# Side-chain edits in a minibinder against ClpS

The target is the bacterial ATP-dependent Clp protease adapter protein ClpS.

Target sequence: MGASTSTIQKTRVKVKEPKRYKVIMHNDDFTSMEFVIFVLMNIFNKNEMEANDLMMKVHKGGSAIVGTYSYDIAKSKMEKTTALARQEGFPFKVTIEVV

Starting binder sequence: GEEEFKRLLSALVRRHPRLWDEAFRAGPSQDLEAVLAELEAGEESLEGRKRLVVLAFYQLQRLKEAGEDPERIAALRERIIAQARRVLAEDDRQ

Predicted complex (target, then binder):
Amino acid sequence: MGASTSTIQKTRVKVKEPKRYKVIMHNDDFTSMEFVIFVLMNIFNKNEMEANDLMMKVHKGGSAIVGTYSYDIAKSKMEKTTALARQEGFPFKVTIEVV
Amino acid sequence: GEEEFKRLLSALVRRHPRLWDEAFRAGPSQDLEAVLAELEAGEESLEGRKRLVVLAFYQLQRLKEAGEDPERIAALRERIIAQARRVLAEDDRQ
């Protein structure tokens, strides 16, 4: 009589959740508040109220987490924001960190 | 002043975005006074001075966030302005 343990041992290998990355915006004295709000709304999909709140957190707190995404999405948003900032003459710093 | 500082930074960032990104990756490896002394000595190549000026802009921001004396920040800003003007003028001649 076969054992009732016919279940495959594959369930003993715990499936790890994909790593999540937080995107962090860093304050500086040069990047306009209007640019930060624009980026938050158009790249990070924030509404105007959320974008204003986050912009103020960056300004007052030195930095703020503006979203959490998979690696590829976080990197893409970081790179797009950085390129746009440089095009506008802003030294705006955006980084990503594993959560 | 602050308006001239911002104008010069914007010009450098727009013209040399890779240098700006390199400064962030390098981190705060040098004291701002040492960076300015090296710039003021006048012995670096144009490309070297571009790199140092960008680093100076970055490091002044870090000092300001750390709560450095505003009078010292203003004095350092004027030294950075002087060097940024020289770098941009020489760059325009290239």

All structures and binding effects described here are computed predictions, not measurements.

## Around target Arg86, Lys93 and Asp29

The first trial puts asparagine in place of Arg14 in the binder's helix 1, and predicted affinity comes out far behind the starting design's. Arg14 only grazes target Arg86 through Gly89, yet with asparagine the binder cannot be placed reliably. Such light contacts do not explain so large a loss, though arginine's reach may matter. The starting design remains the current lead.

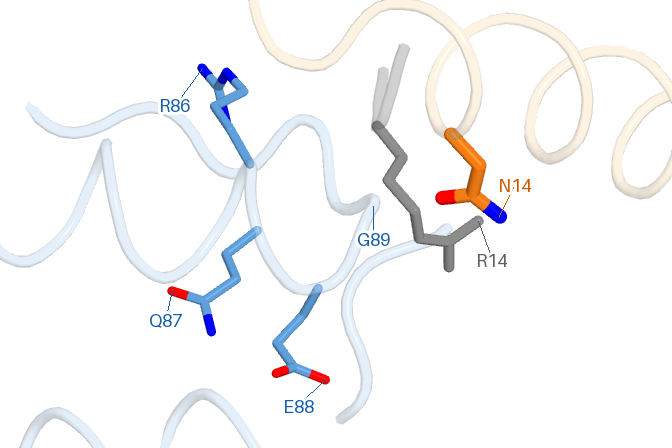
Asparagine (orange) in place of binder Arg14 (gray), with target Arg86, Gln87, Glu88 and Gly89 in blue. These views use one predicted model apiece and draw its polar contacts as dashes; the text goes by what most predictions agree on, which may be fewer bonds.

With glutamate in place of Phe24 in binder helix 2, predicted binding is stronger than in the current lead. The phenyl ring lies against target Lys93, whereas glutamate only brushes Lys93 and Arg86. The gain may therefore come from removing a bulky ring from a charged patch. Glu24 is carried forward.

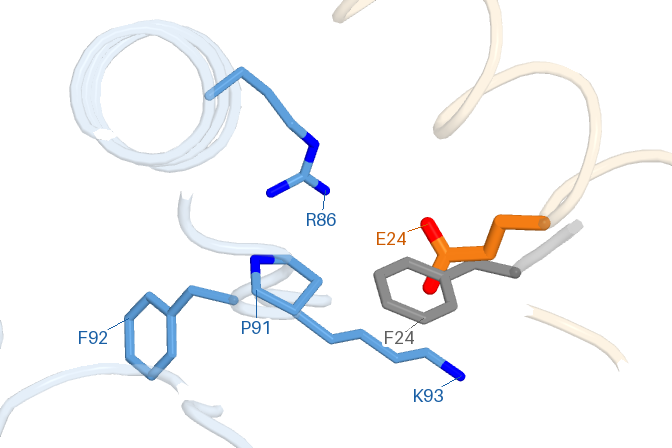
Glutamate in place of binder Phe24, with target Arg86, Pro91, Phe92 and Lys93.

Modelling aspartate in place of Lys64 in binder helix 4 suggests poorer binding. The lysine forms a salt bridge with target Asp29, and the edit sets a negative charge beside that carboxylate, probably turning attraction into repulsion. Lys64 stays.

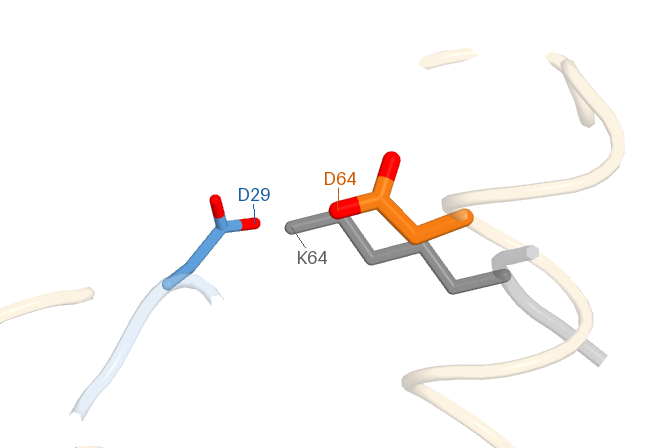
Aspartate in place of binder Lys64, with target Asp29.

## Helix 1 against target Phe30

Methionine in place of binder Leu9 leaves the predicted advantage with the current lead. Leucine rests against target Phe30, and methionine reaches both Phe30 and Pro91. The added contact does not pay, perhaps because a flexible, unbranched chain fits less snugly than leucine. The edit is dropped.

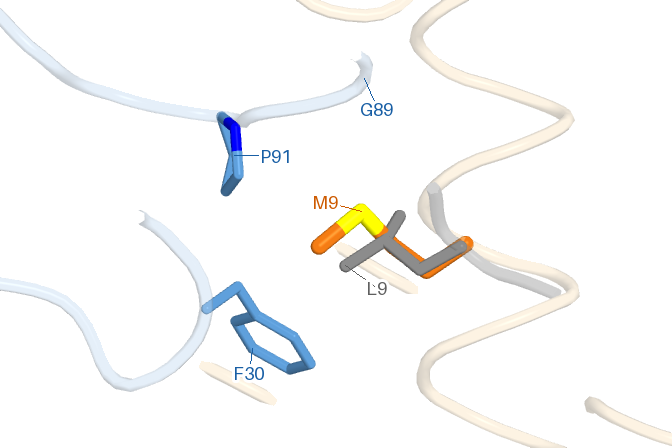
Methionine in place of binder Leu9, with target Phe30, Gly89 and Pro91.

With alanine in place of binder Phe5, computed affinity comes out ahead of the current lead's. Position 5 largely gives up its contact with target Phe30, but binder Phe57 now meets that ring. Binder Glu24 also gains a salt bridge to target Lys93, and binder Trp20 a hydrogen bond to the backbone of target Pro91. Less bulk plausibly lets the whole interface settle differently. Ala5 is kept.

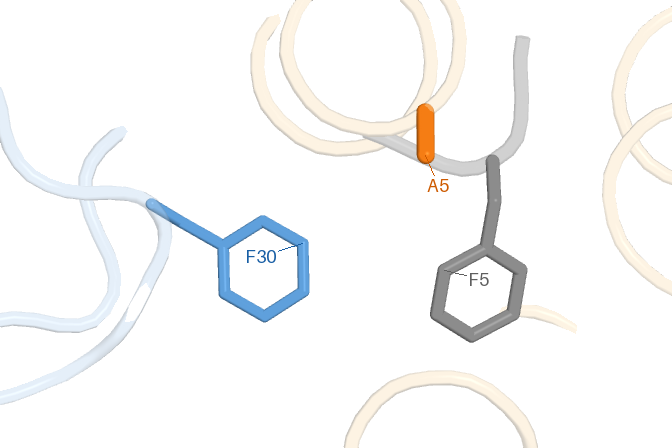
Alanine in place of binder Phe5, with target Phe30.

## Helix 2 along target Arg86, Pro91 and Lys93

In the variant with glutamate in place of binder Asp21, modelled binding is weaker than in the current lead. Either acid pairs with target Arg86, but the neighbouring bridge from binder Glu24 to target Lys93 disappears. The extra methylene may shift how the helix sits, with the lost bridge perhaps only a symptom. Asp21 stays.

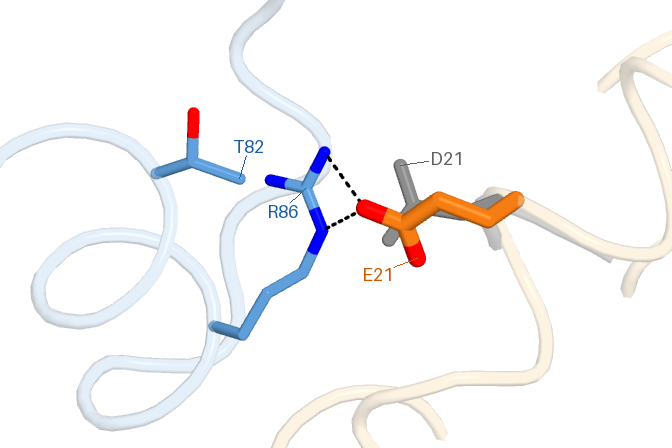
Glutamate in place of binder Asp21, with target Thr82 and Arg86.

The prediction for alanine in place of binder Glu24 suggests essentially unchanged binding. Alanine loses the salt bridge to target Lys93 and makes no lasting contact of its own, while binder Gln61 leaves target Phe30. Neither interaction seems to contribute much, which is common for salt bridges that compete with water. The current lead keeps Glu24.

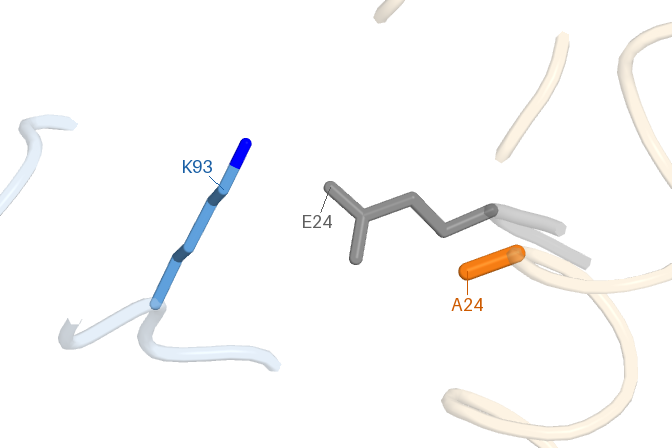
Alanine in place of binder Glu24, with target Lys93.

Tyrosine in place of binder Trp20 gives the current lead a large predicted advantage. Tryptophan both covers target Pro91 and donates a hydrogen bond to its backbone. Tyrosine lies against Pro91 and Arg86 without making that bond, probably because its hydroxyl cannot sit where the indole NH does. Elsewhere, binder Leu9 picks up target Pro91 and binder Gln61 loses target Phe30. Trp20 is retained.

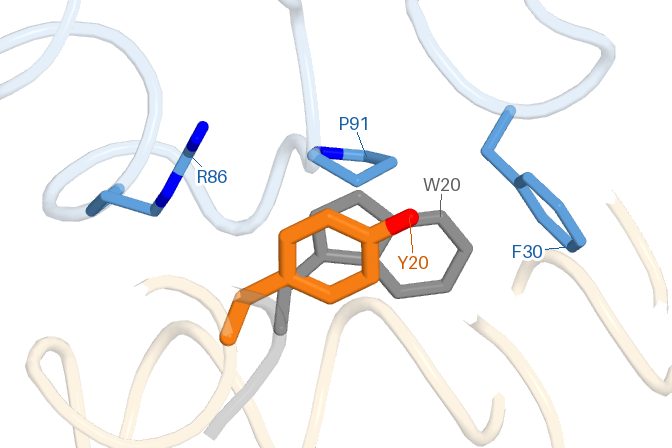
Tyrosine in place of binder Trp20, with target Phe30, Arg86 and Pro91.

## The nonpolar surface at target Phe30 and Pro91

With methionine in place of Phe57 in binder helix 4, predicted affinity falls far behind the current lead's. Phenylalanine presses against target Phe30, which methionine hardly reaches. Packing between the two aromatic rings appears to be important, and Phe57 stays.

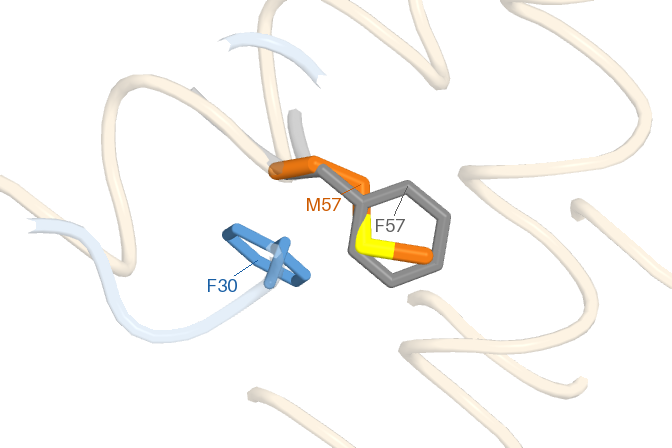
Methionine in place of binder Phe57, with target Phe30.

With tyrosine in place of binder Leu9, expected binding is much weaker than in the current lead. Leucine sits against target Phe30, but the variant yields no dependable arrangement of the complex, so its contacts cannot be read. A large ring with a polar tip may simply not fit. The edit is discarded.

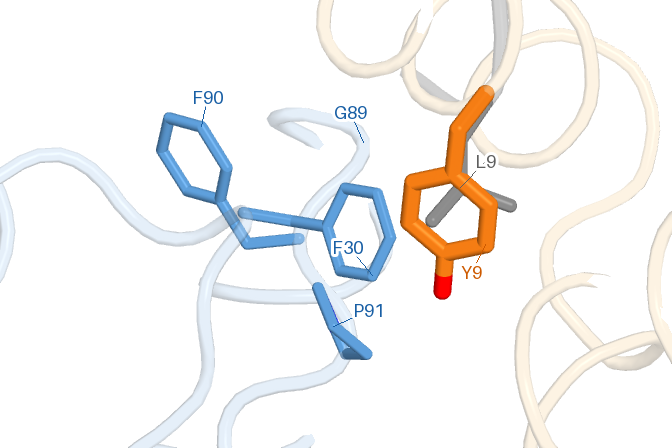
Tyrosine in place of binder Leu9, with target Phe30, Gly89, Phe90 and Pro91.

Modelling alanine in place of binder Leu9 also suggests far poorer binding. Again the binder's placement is uncertain. A methyl group presumably cannot fill the space leucine occupies against target Phe30, so this position seems sensitive to too little bulk as well as too much. Leu9 remains.

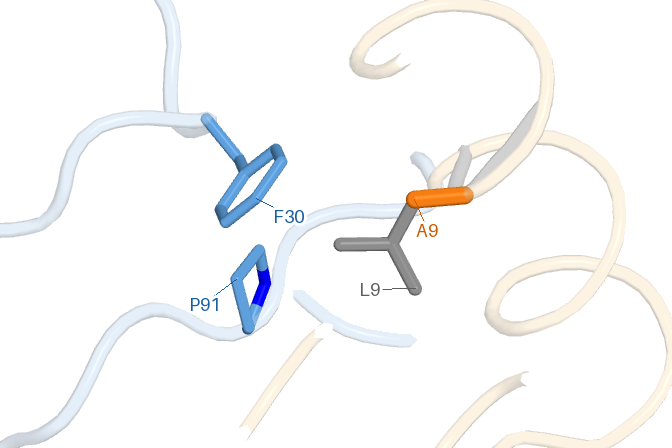
Alanine in place of binder Leu9, overlaid on the earlier design's pose, with target Phe30 and Pro91.

Isoleucine in place of Val13 in binder helix 1 takes the predicted advantage from the current lead. Valine contacts target Arg86 and Gly89, and isoleucine keeps both while extending to Phe90 and Pro91. Its extra carbon probably buries more nonpolar surface while preserving the branched shape. Binder Gln61 comes away from target Phe30, apparently a tolerable loss. Ile13 is carried forward.

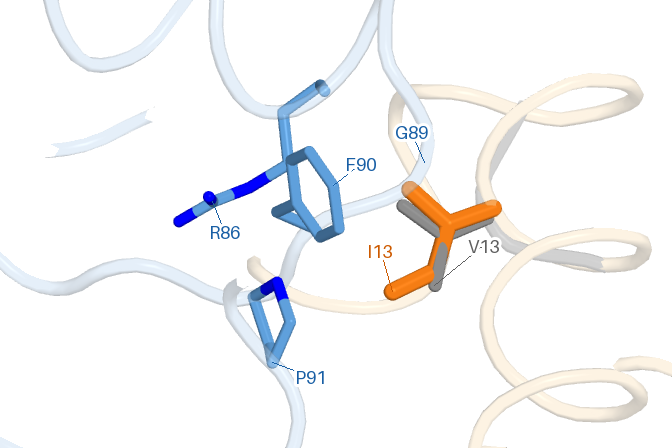
Isoleucine in place of binder Val13, with target Arg86, Gly89, Phe90 and Pro91.

## In and around the target's Glu88 to Lys93 segment

With tyrosine in place of binder Arg14, computed affinity comes out behind the current lead's. In that design, arginine donates a hydrogen bond to the backbone of target Glu88. Tyrosine merely skims target Arg86 through Gly89, and binder Ser10 loses its packing against Gly89. A rigid ring seems a poor substitute for a long, flexible donor at the end of this target helix. Arg14 stays.

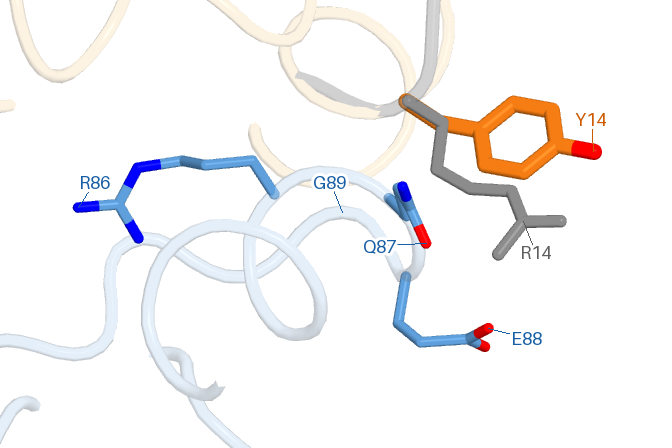
Tyrosine in place of binder Arg14, with target Arg86, Gln87, Glu88 and Gly89.

In the variant with tyrosine in place of binder Glu24, predicted binding is far weaker than in the current lead. The salt bridge to target Lys93 gives way to ring packing, and binder Phe57 parts from target Phe30. Since alanine is tolerated here, the likelier cause is aromatic bulk disturbing how the binder sits, rather than the missing charge. Glu24 is retained.

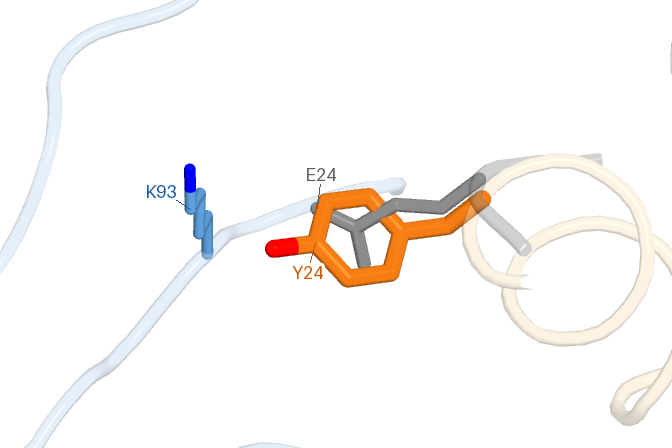
Tyrosine in place of binder Glu24, with target Lys93.

The prediction for phenylalanine in place of binder Leu9 points to much poorer binding. The ring keeps leucine's contact with target Phe30 and adds Pro91, but binder Ile13 loses target Phe90 and Pro91. The larger side chain appears to crowd out its neighbour, and the edit is dropped.

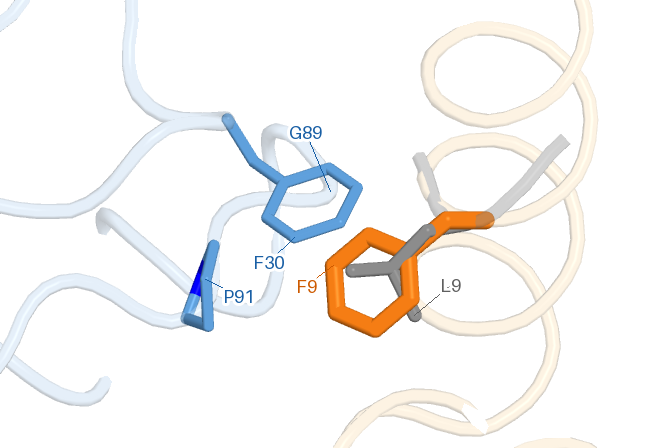
Phenylalanine in place of binder Leu9, with target Phe30, Gly89 and Pro91.

Aspartate in place of Leu55 in binder helix 4 roughly ties with the current lead in predicted binding. Neither residue makes a persistent contact with ClpS, which probably explains the indifference, although it does not show that the binder's fold would be equally stable. Leu55 stays.

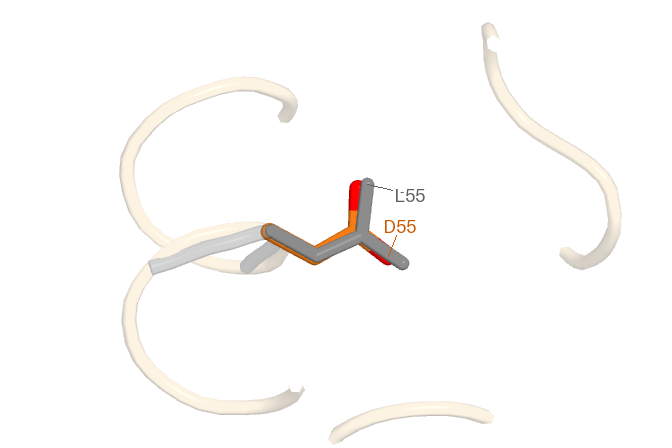
Aspartate in place of binder Leu55, with no target residue near enough to draw.

With histidine in place of binder Arg14, modelled affinity trails the current lead's. The backbone hydrogen bond moves from target Glu88 to Gln87, and binder Ser10 again loses its packing against target Gly89. The shorter donor finds a partner but apparently cannot reproduce arginine's geometry. Arg14 is kept.

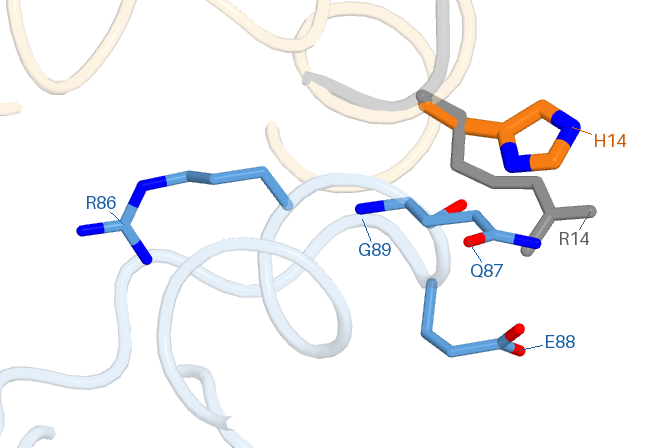
Histidine in place of binder Arg14, with target Arg86, Gln87, Glu88 and Gly89.

## The interface as a whole

The best design overall has alanine in place of Phe5, isoleucine in place of Val13 and glutamate in place of Phe24. It is predicted to bind far better than the starting design, and its interface is modelled with confidence.

Final binder sequence: GEEEAKRLLSALIRRHPRLWDEAERAGPSQDLEAVLAELEAGEESLEGRKRLVVLAFYQLQRLKEAGEDPERIAALRERIIAQARRVLAEDDRQ

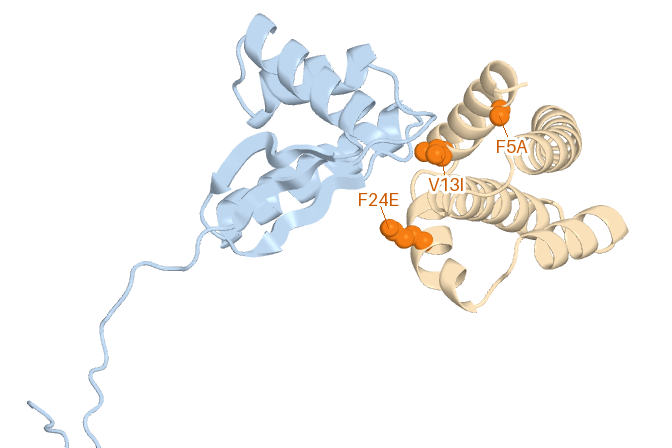
The final complex, with ClpS in pale blue, the binder in pale orange and the side chains that differ from the start as orange spheres.

The predictions favor closely fitted nonpolar side chains around target Phe30 and Pro91. On the binder, that means leucine at position 9, isoleucine at 13, phenylalanine at 57 and tryptophan at 20, where the indole also bonds to the target backbone. Position 5 does better with alanine than with phenylalanine.

Around this core, they favor binder Arg14 reaching the backbone of target Glu88, the short acid Asp21 facing target Arg86, and the positive Lys64 facing target Asp29. Binder position 24 accepts glutamate or alanine about equally.

The changes they disfavor in the binder are aromatic rings at 9 or 24, alanine or methionine at 9, methionine at 57, tyrosine at 20, shorter replacements for Arg14, a longer acid at 21 and a negative charge at 64.